The target is a TNase-like domain-containing protein from Alphaproteobacteria, possibly a single domain of it: MILLAAALACAPVATDGDSIRLCSGERVRLLGVDAPELGGCHPRGRHCAPGDPIASRDNLRRLIEGKALKIERIAKDRYGRTIARVRVNGRDLSCAQLAGGFAIYRRDWDNGLRIWKECGR

The starting binder is a nanobody (VHH) of 119 residues: EVQLVESGGGLVKPGGSLRLSCAASGFTFSLGMMFWFRQAPGKEREFVSAIMSNGVTPYADSVKGRFTISRDNAKNSLYLQMNSLRAEDTAVYYCVTKQLVDGDLNTYWGQGTLVTVSS

Backbone model:
Amino acid sequence: MILLAAALACAPVATDGDSIRLCSGERVRLLGVDAPELGGCHPRGRHCAPGDPIASRDNLRRLIEGKALKIERIAKDRYGRTIARVRVNGRDLSCAQLAGGFAIYRRDWDNGLRIWKECGR
Amino acid sequence: EVQLVESGGGLVKPGGSLRLSCAASGFTFSLGMMFWFRQAPGKEREFVSAIMSNGVTPYADSVKGRFTISRDNAKNSLYLQMNSLRAEDTAVYYCVTKQLVDGDLNTYWGQGTLVTVSS
């Protein structure tokens, strides 16, 4: 007996500590947070999030693995990424990454100041 | 085990000042989001201020310009400097943090310290 369907299942993938690629190909960026970069800090001289980019990505990966994502799309950036609030089981993933020390808060990236209000509730 | 212990509350006259402290342990303090909340008699808990790991400090509108949140990572301590105190600032003040434990986002509260602003 051959189980053909199991070989090609798709699931959302954490590509960085603040980024998820959906099965549709949509790239989603968590609202209001900046995670350490896997490819290094660019452009040179930019203020970059400190910490381990692999640990940051792996934490986001663990939070989304096997879970339904609830995505509130806010905006598109100039690179075509969707800026969104993303929740798993009622928990905001921006707040989870901040609480774990895997990202830093960026007020200028927090459209409508949604993230600090969510984290402070 | 996360522990938060507030101190510095007391009785103060309107227009006075008070500095609250919170001693924290059981987590990596320098990486944590830290909050002050307060609860006045008969009212719900309300947000006062936060300090993020990178130093960003949001404030409730009712305290902007009068209260200053700060932290000392070497002492694992959070502070709230309260100036120009008003009767409506009377409340129990709580030190708060949120921590990720096994994928769950848990909120931890201190015991609270009472601030009374009265003539």

The site spans target helix residues, including C95, L98, A99, G100, W116, C119 and G120, and target loop residues R91, I104, Y105 and R121. The nanobody covers it with mostly hydrophobic side chains from its framework and three binding loops, CDR1 to CDR3. Numbering runs sequentially along each chain, not by an antibody scheme.

All structures here are predictions, and every effect on binding is computed from them rather than measured. Each mutant is made from, and compared with, the best binder so far, called the incumbent.

## Mutant 1

With L31Y and M52L, predicted affinity is far lower than for the start. In the incumbent, L31 in CDR1 grazes target L98 and G101, while M52 in CDR2 lies against target Y105. The mutant has no reliable modelled complex, and the two effects cannot be separated.

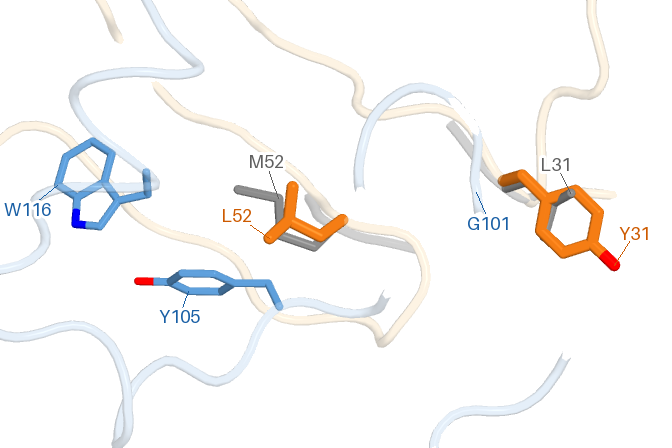
M52L and L31Y near target G101, Y105 and W116, with old side chains gray, new ones orange and target residues blue. In every panel, a dashed line is a polar contact in that particular model; the text follows the consensus of the predictions, so the two can differ.

## Mutant 2

M33L with N54Y scores far below the incumbent. M33 in CDR1 ordinarily rests on target L98, A99 and C119, while N54 in CDR2 meets target I104 and hydrogen-bonds to the backbone of target Y105. The model cannot place this mutant with confidence, but branching at 33 or losing the amide at 54 could spoil the fit.

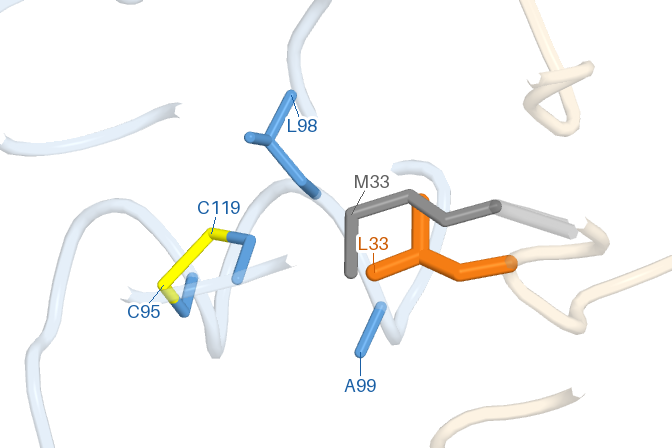
M33L beside target C95, L98, A99 and C119.

## Mutant 3

M52I and D102Q make the nanobody much less likely to bind, by the model. No dependable pose emerges. Since D102 in CDR3 has no consistent partner, suspicion falls on M52I, whose branched side chain may fit poorly against target Y105.

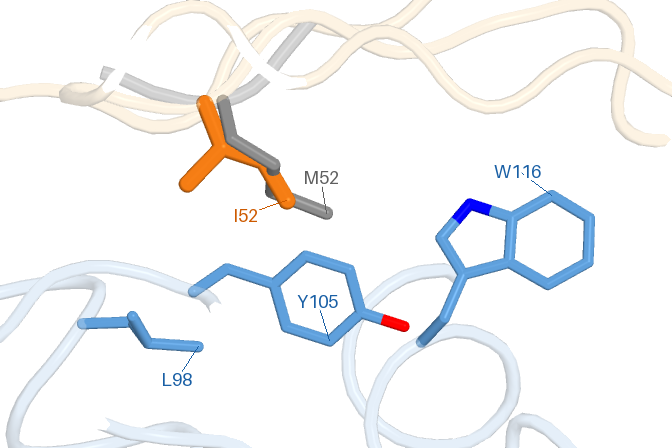
M52I with target L98, Y105 and W116.

## Mutant 4

G103M raises predicted affinity, and this mutant becomes the incumbent. Glycine at this CDR3 position only brushes target L63 and R91. Methionine lies against target R62 and L63, and its backbone hydrogen-bonds to target R91. Elsewhere, binder M52 gains contact with target W116. The long, flexible side chain probably helps by covering nonpolar surface that glycine leaves open.

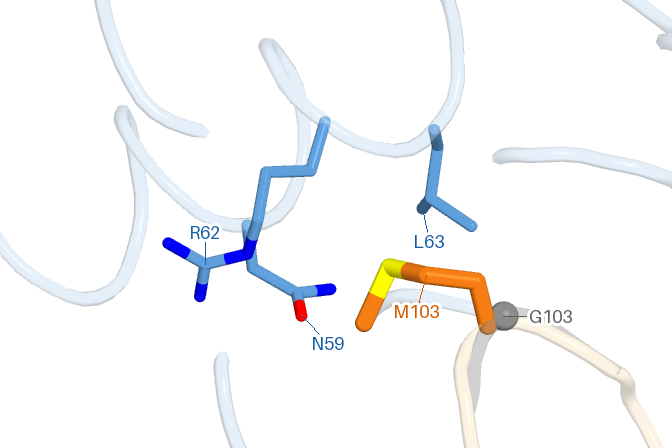
G103M near target N59, R62 and L63.

## Mutant 5

The mutant carrying N54S and Y59F scores far below the new incumbent. Serine still touches target I104 but loses the hydrogen bond to target Y105, perhaps because it is too short. Binder M52 also loses target W116. CDR2 residue 59 skims that tryptophan with either ring, making N54S the likelier cause.

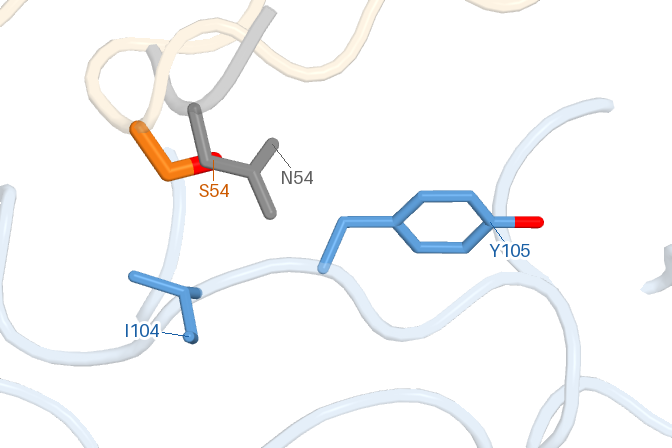
N54S beside target I104 and Y105.

## Mutant 6

L31I with M52G leaves predicted affinity about the same, so the incumbent stays. Binder residue 31 remains peripheral. Glycine at 52 gives up target Y105 and most of its contact with target W116, but binder M33 and F35 now reach that tryptophan, and binder F47 meets target L113. This repacking may compensate for the missing side chain.

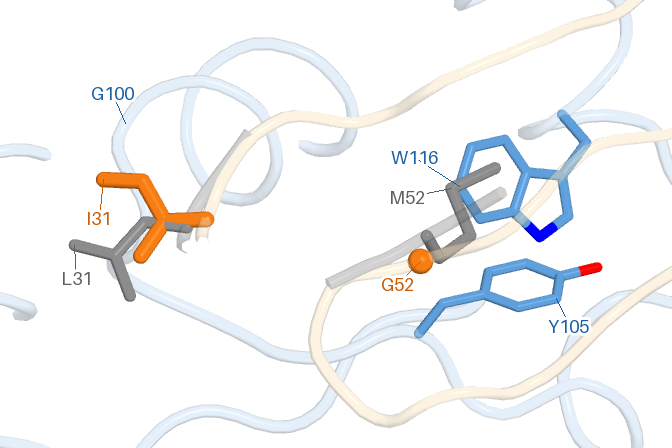
L31I and M52G with target G100, Y105 and W116.

## Mutant 7

After M33F and V56I, binding is far less likely, by the model. The incumbent's M33 fits against target L98, A99 and C119, and its V56 in CDR2 against target Y105. Both replacements add bulk, so crowding is plausible, though there is no trustworthy structure to show it.

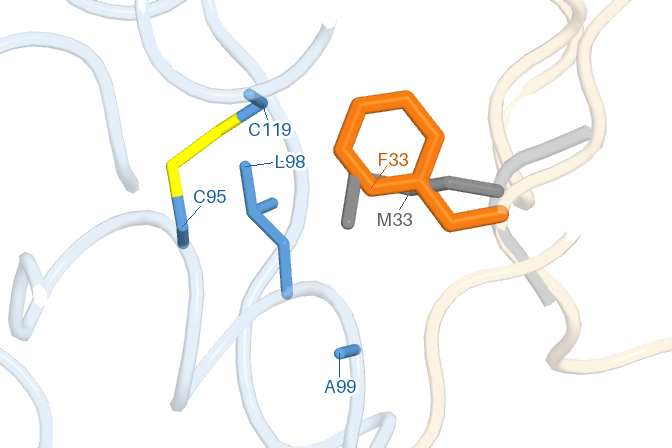
M33F near target C95, L98, A99 and C119.

## Mutant 8

Y59F and D104S together score about level with the incumbent and are not kept. F59 has no stable target contact, and serine at CDR3 position 104 loses the salt bridge to target R91. That bridge apparently contributes little. The tolerance of Y59F here also strengthens the case against N54S in mutant 5.

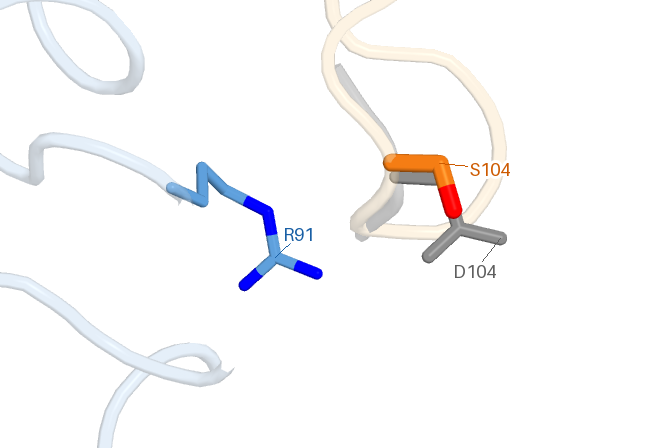
D104S beside target R91.

## Mutant 9

F35S sharply lowers predicted affinity. The CDR1 phenylalanine covers target C119 and G120, whereas serine scarcely reaches the glycine. Binder K98 also loses its hydrogen bond to the backbone of target R121. New contacts, from binder F37 to target R121 and binder A50 to target W116, evidently do not make up the difference.

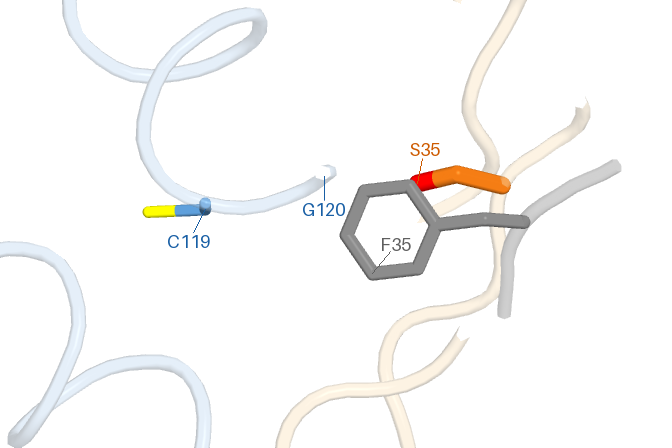
F35S with target C119 and G120.

## Mutant 10

N54V alone scores far below the incumbent. The model finds no convincing complex. Valine is nonpolar enough for target I104, but its side chain cannot hydrogen-bond to the backbone of target Y105, which suggests that asparagine's polar contact matters.

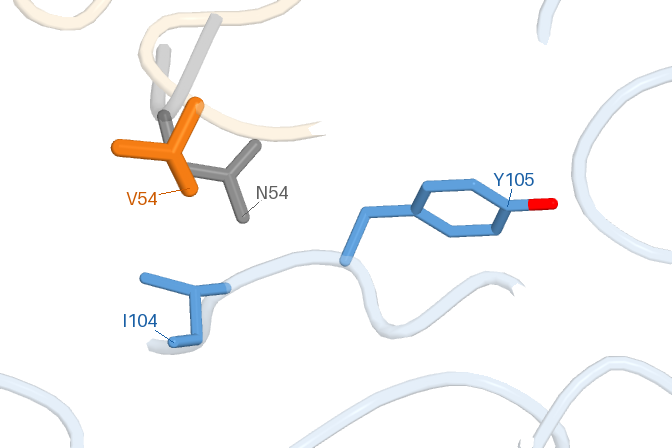
N54V near target I104 and Y105.

## Mutant 11

Predicted affinity is much lower with N54Q and L105S. Glutamine keeps the amide but adds a carbon, possibly misplacing it against target Y105. Serine removes the CDR3 leucine that lies on target R91 and C95. With the pose uncertain, either substitution could be responsible.

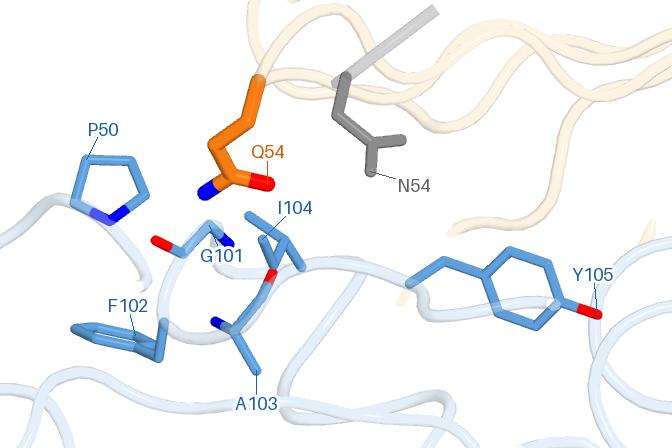
N54Q among target residues including A103, I104 and Y105.

## Mutant 12

A nanobody with P58V and L100I is far less likely to bind, by the model. In the incumbent, P58 in CDR2 sits against target W116, and L100 in CDR3 against target A96 and G100. Both replacements remain nonpolar, hinting at a problem of shape, but no reliable structure locates it.

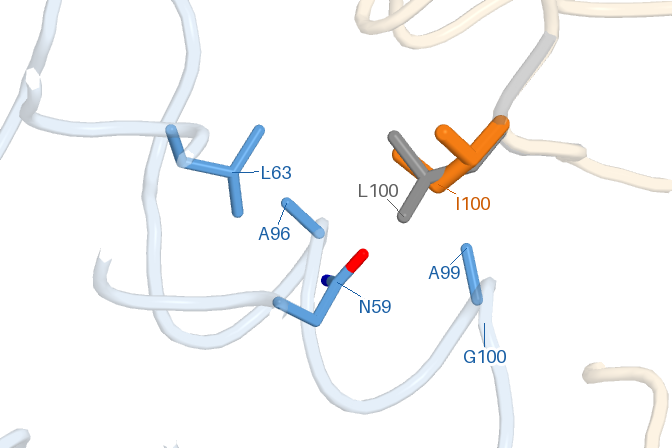
L100I with target N59, L63, A96, A99 and G100.

## Mutant 13

F35L scores far below the incumbent. Its placement on the target is unresolved. Since neither leucine nor serine can stand in for phenylalanine, a broad, flat ring may be what suits target C119 and G120, where glycine leaves the helix backbone accessible.

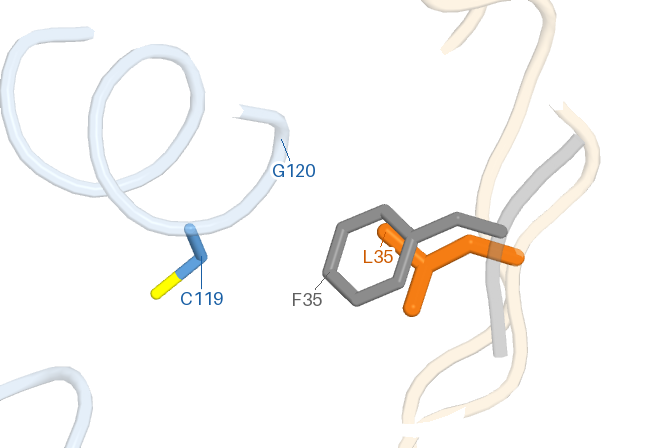
F35L beside target C119 and G120.

## Mutant 14

With D104K, predicted affinity is essentially unchanged, and the incumbent stands. The salt bridge to target R91 gives way to a glancing contact. Even charge reversal is tolerated, in agreement with mutant 8. Exposed salt bridges often contribute little because water competes for both charges, which may apply here.

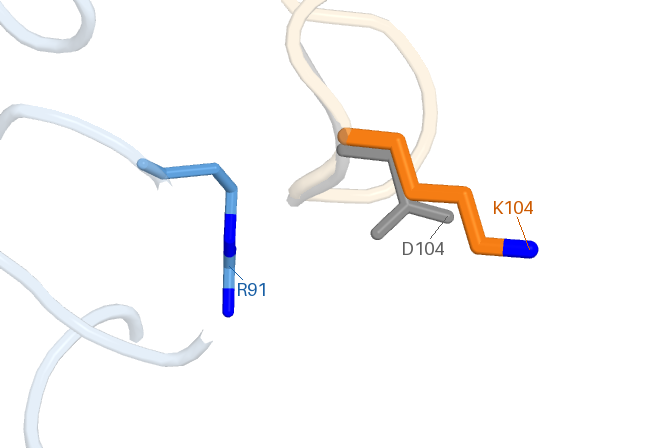
D104K near target R91.

## Mutant 15

N54D combined with M103G gives much lower predicted affinity. No pose is dependable. The return to glycine removes the side chain that covers target R62 and L63, undoing mutant 4. Aspartate resembles asparagine in shape but lacks its side-chain hydrogen-bond donor, a possible further cost at target Y105.

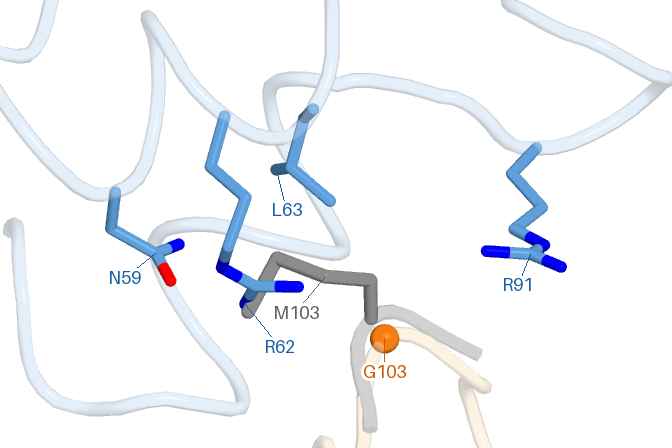
M103G with target N59, R62, L63 and R91.

## Mutant 16

N54L and M103E score below the incumbent. Leucine keeps contact with target I104 but loses the hydrogen bond to target Y105. Glutamate no longer lies against target R62, though it retains target L63 and the backbone bond to target R91, and adds a salt bridge to target K67. The backbone of binder D102 also bonds to target R62. These additions may soften the loss.

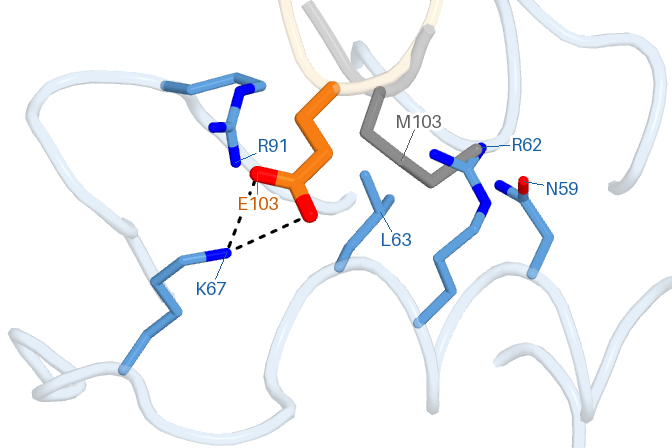
M103E among target N59, R62, L63, K67 and R91.

## Mutant 17

L100V makes binding much less likely, by the model. Valine is shorter than leucine and branches nearer the backbone, so it may fail to cover target A96 and G100, although the predicted complex is too uncertain to confirm this. Isoleucine shares that branching, which casts suspicion on L100I in mutant 12.

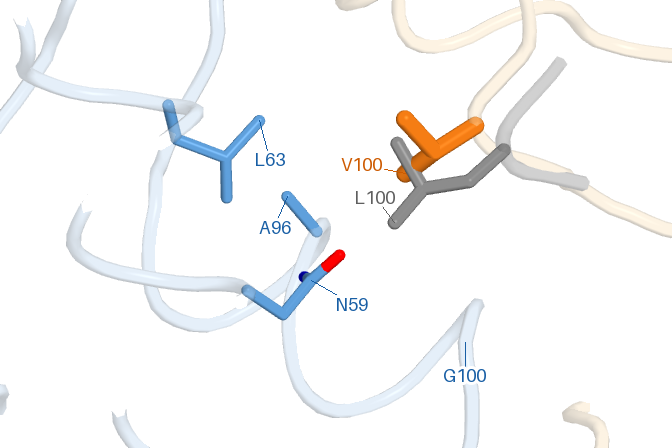
L100V near target N59, L63, A96 and G100.

## Mutant 18

With G32S and P58S, predicted affinity is higher, and both join G103M in the incumbent. CDR1 residue 32 makes no lasting contact before or after. S58 preserves proline's packing against target W116 and adds a hydrogen bond to it. Binder A50 also reaches that tryptophan, and the backbone of binder T57 bonds to target R107. Binder K64 no longer sits near that arginine's like charge, while binder F37 loses target G120. The contacts point toward P58S, but neither substitution is tested alone.

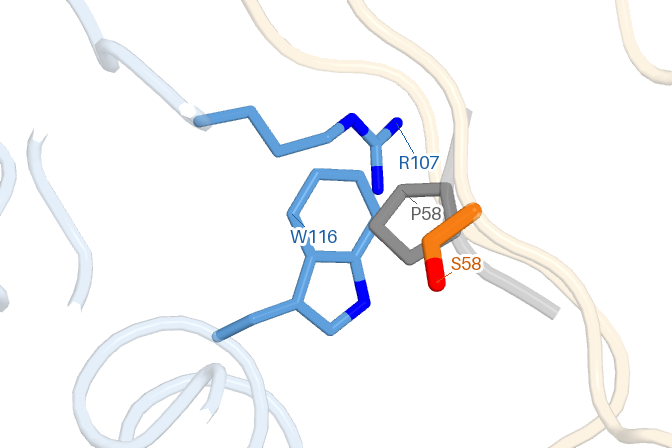
P58S beside target R107 and W116.

## Mutant 19

M52F with S58V scores above the incumbent and replaces it. Like methionine, F52 contacts target Y105 and W116, and its ring may suit these aromatic neighbours better. V58 stays against target W116 without the hydrogen bond, which therefore seems dispensable. Binder F37 regains target G120, while binder A50 leaves the tryptophan. The contacts do not reveal which substitution supplies the gain.

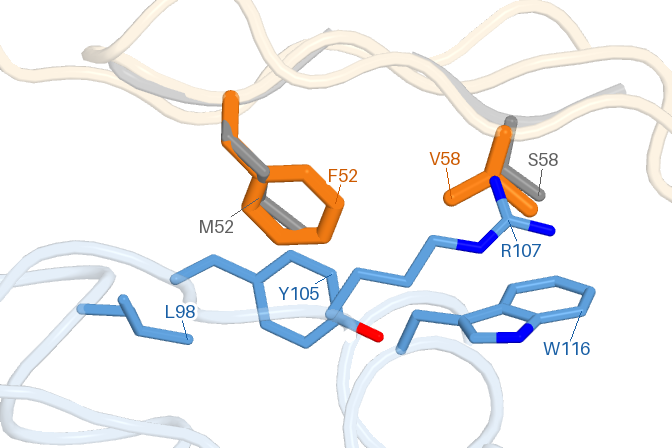
M52F and S58V with target L98, Y105, R107 and W116.

## The resulting design

Mutant 19 is the best of the series, with a confidently modelled interface and far higher predicted affinity than the start. Relative to the start, it carries G32S, M52F, P58V and G103M: EVQLVESGGGLVKPGGSLRLSCAASGFTFSLSMMFWFRQAPGKEREFVSAIFSNGVTVYADSVKGRFTISRDNAKNSLYLQMNSLRAEDTAVYYCVTKQLVDMDLNTYWGQGTLVTVSS

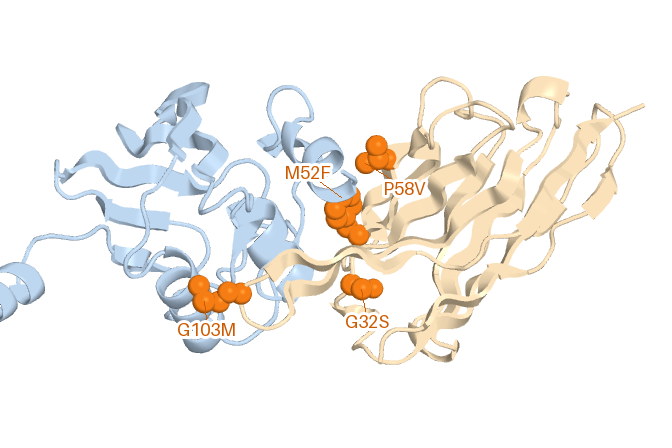
The whole final complex, with the target pale blue, the binder pale orange and side chains that differ from the start as orange spheres.

The predictions favor a closely fitted hydrophobic surface with a few hydrogen bonds to the target's backbone. In CDR1, that means flexible M33 against target L98, A99 and C119, and aromatic F35 over target C119 and G120, supported by framework F37. In CDR2, N54 supplies a short amide for the backbone of target Y105, while nonpolar F52, V56 and V58, with framework F47, cover target Y105 and W116. In CDR3, the preference is for leucine at 100 against target A96, A99 and G100, and a long nonpolar side chain at 103 against target R62 and L63. Binder K98 bonds to the backbone of target R121, binder L105 covers target R91, C95 and A96, and binder D102 forms a salt bridge with target R62, though none of these three is varied alone.

The predictions argue against replacing binder N54, removing the ring at 35 or shortening the leucine at 100. Replacing M33, or putting leucine or isoleucine at 52, also looks unfavorable, though only from paired substitutions. Charge at binder position 104 matters little. At the closely packed positions, the model appears to favor a particular side-chain shape over hydrophobicity alone.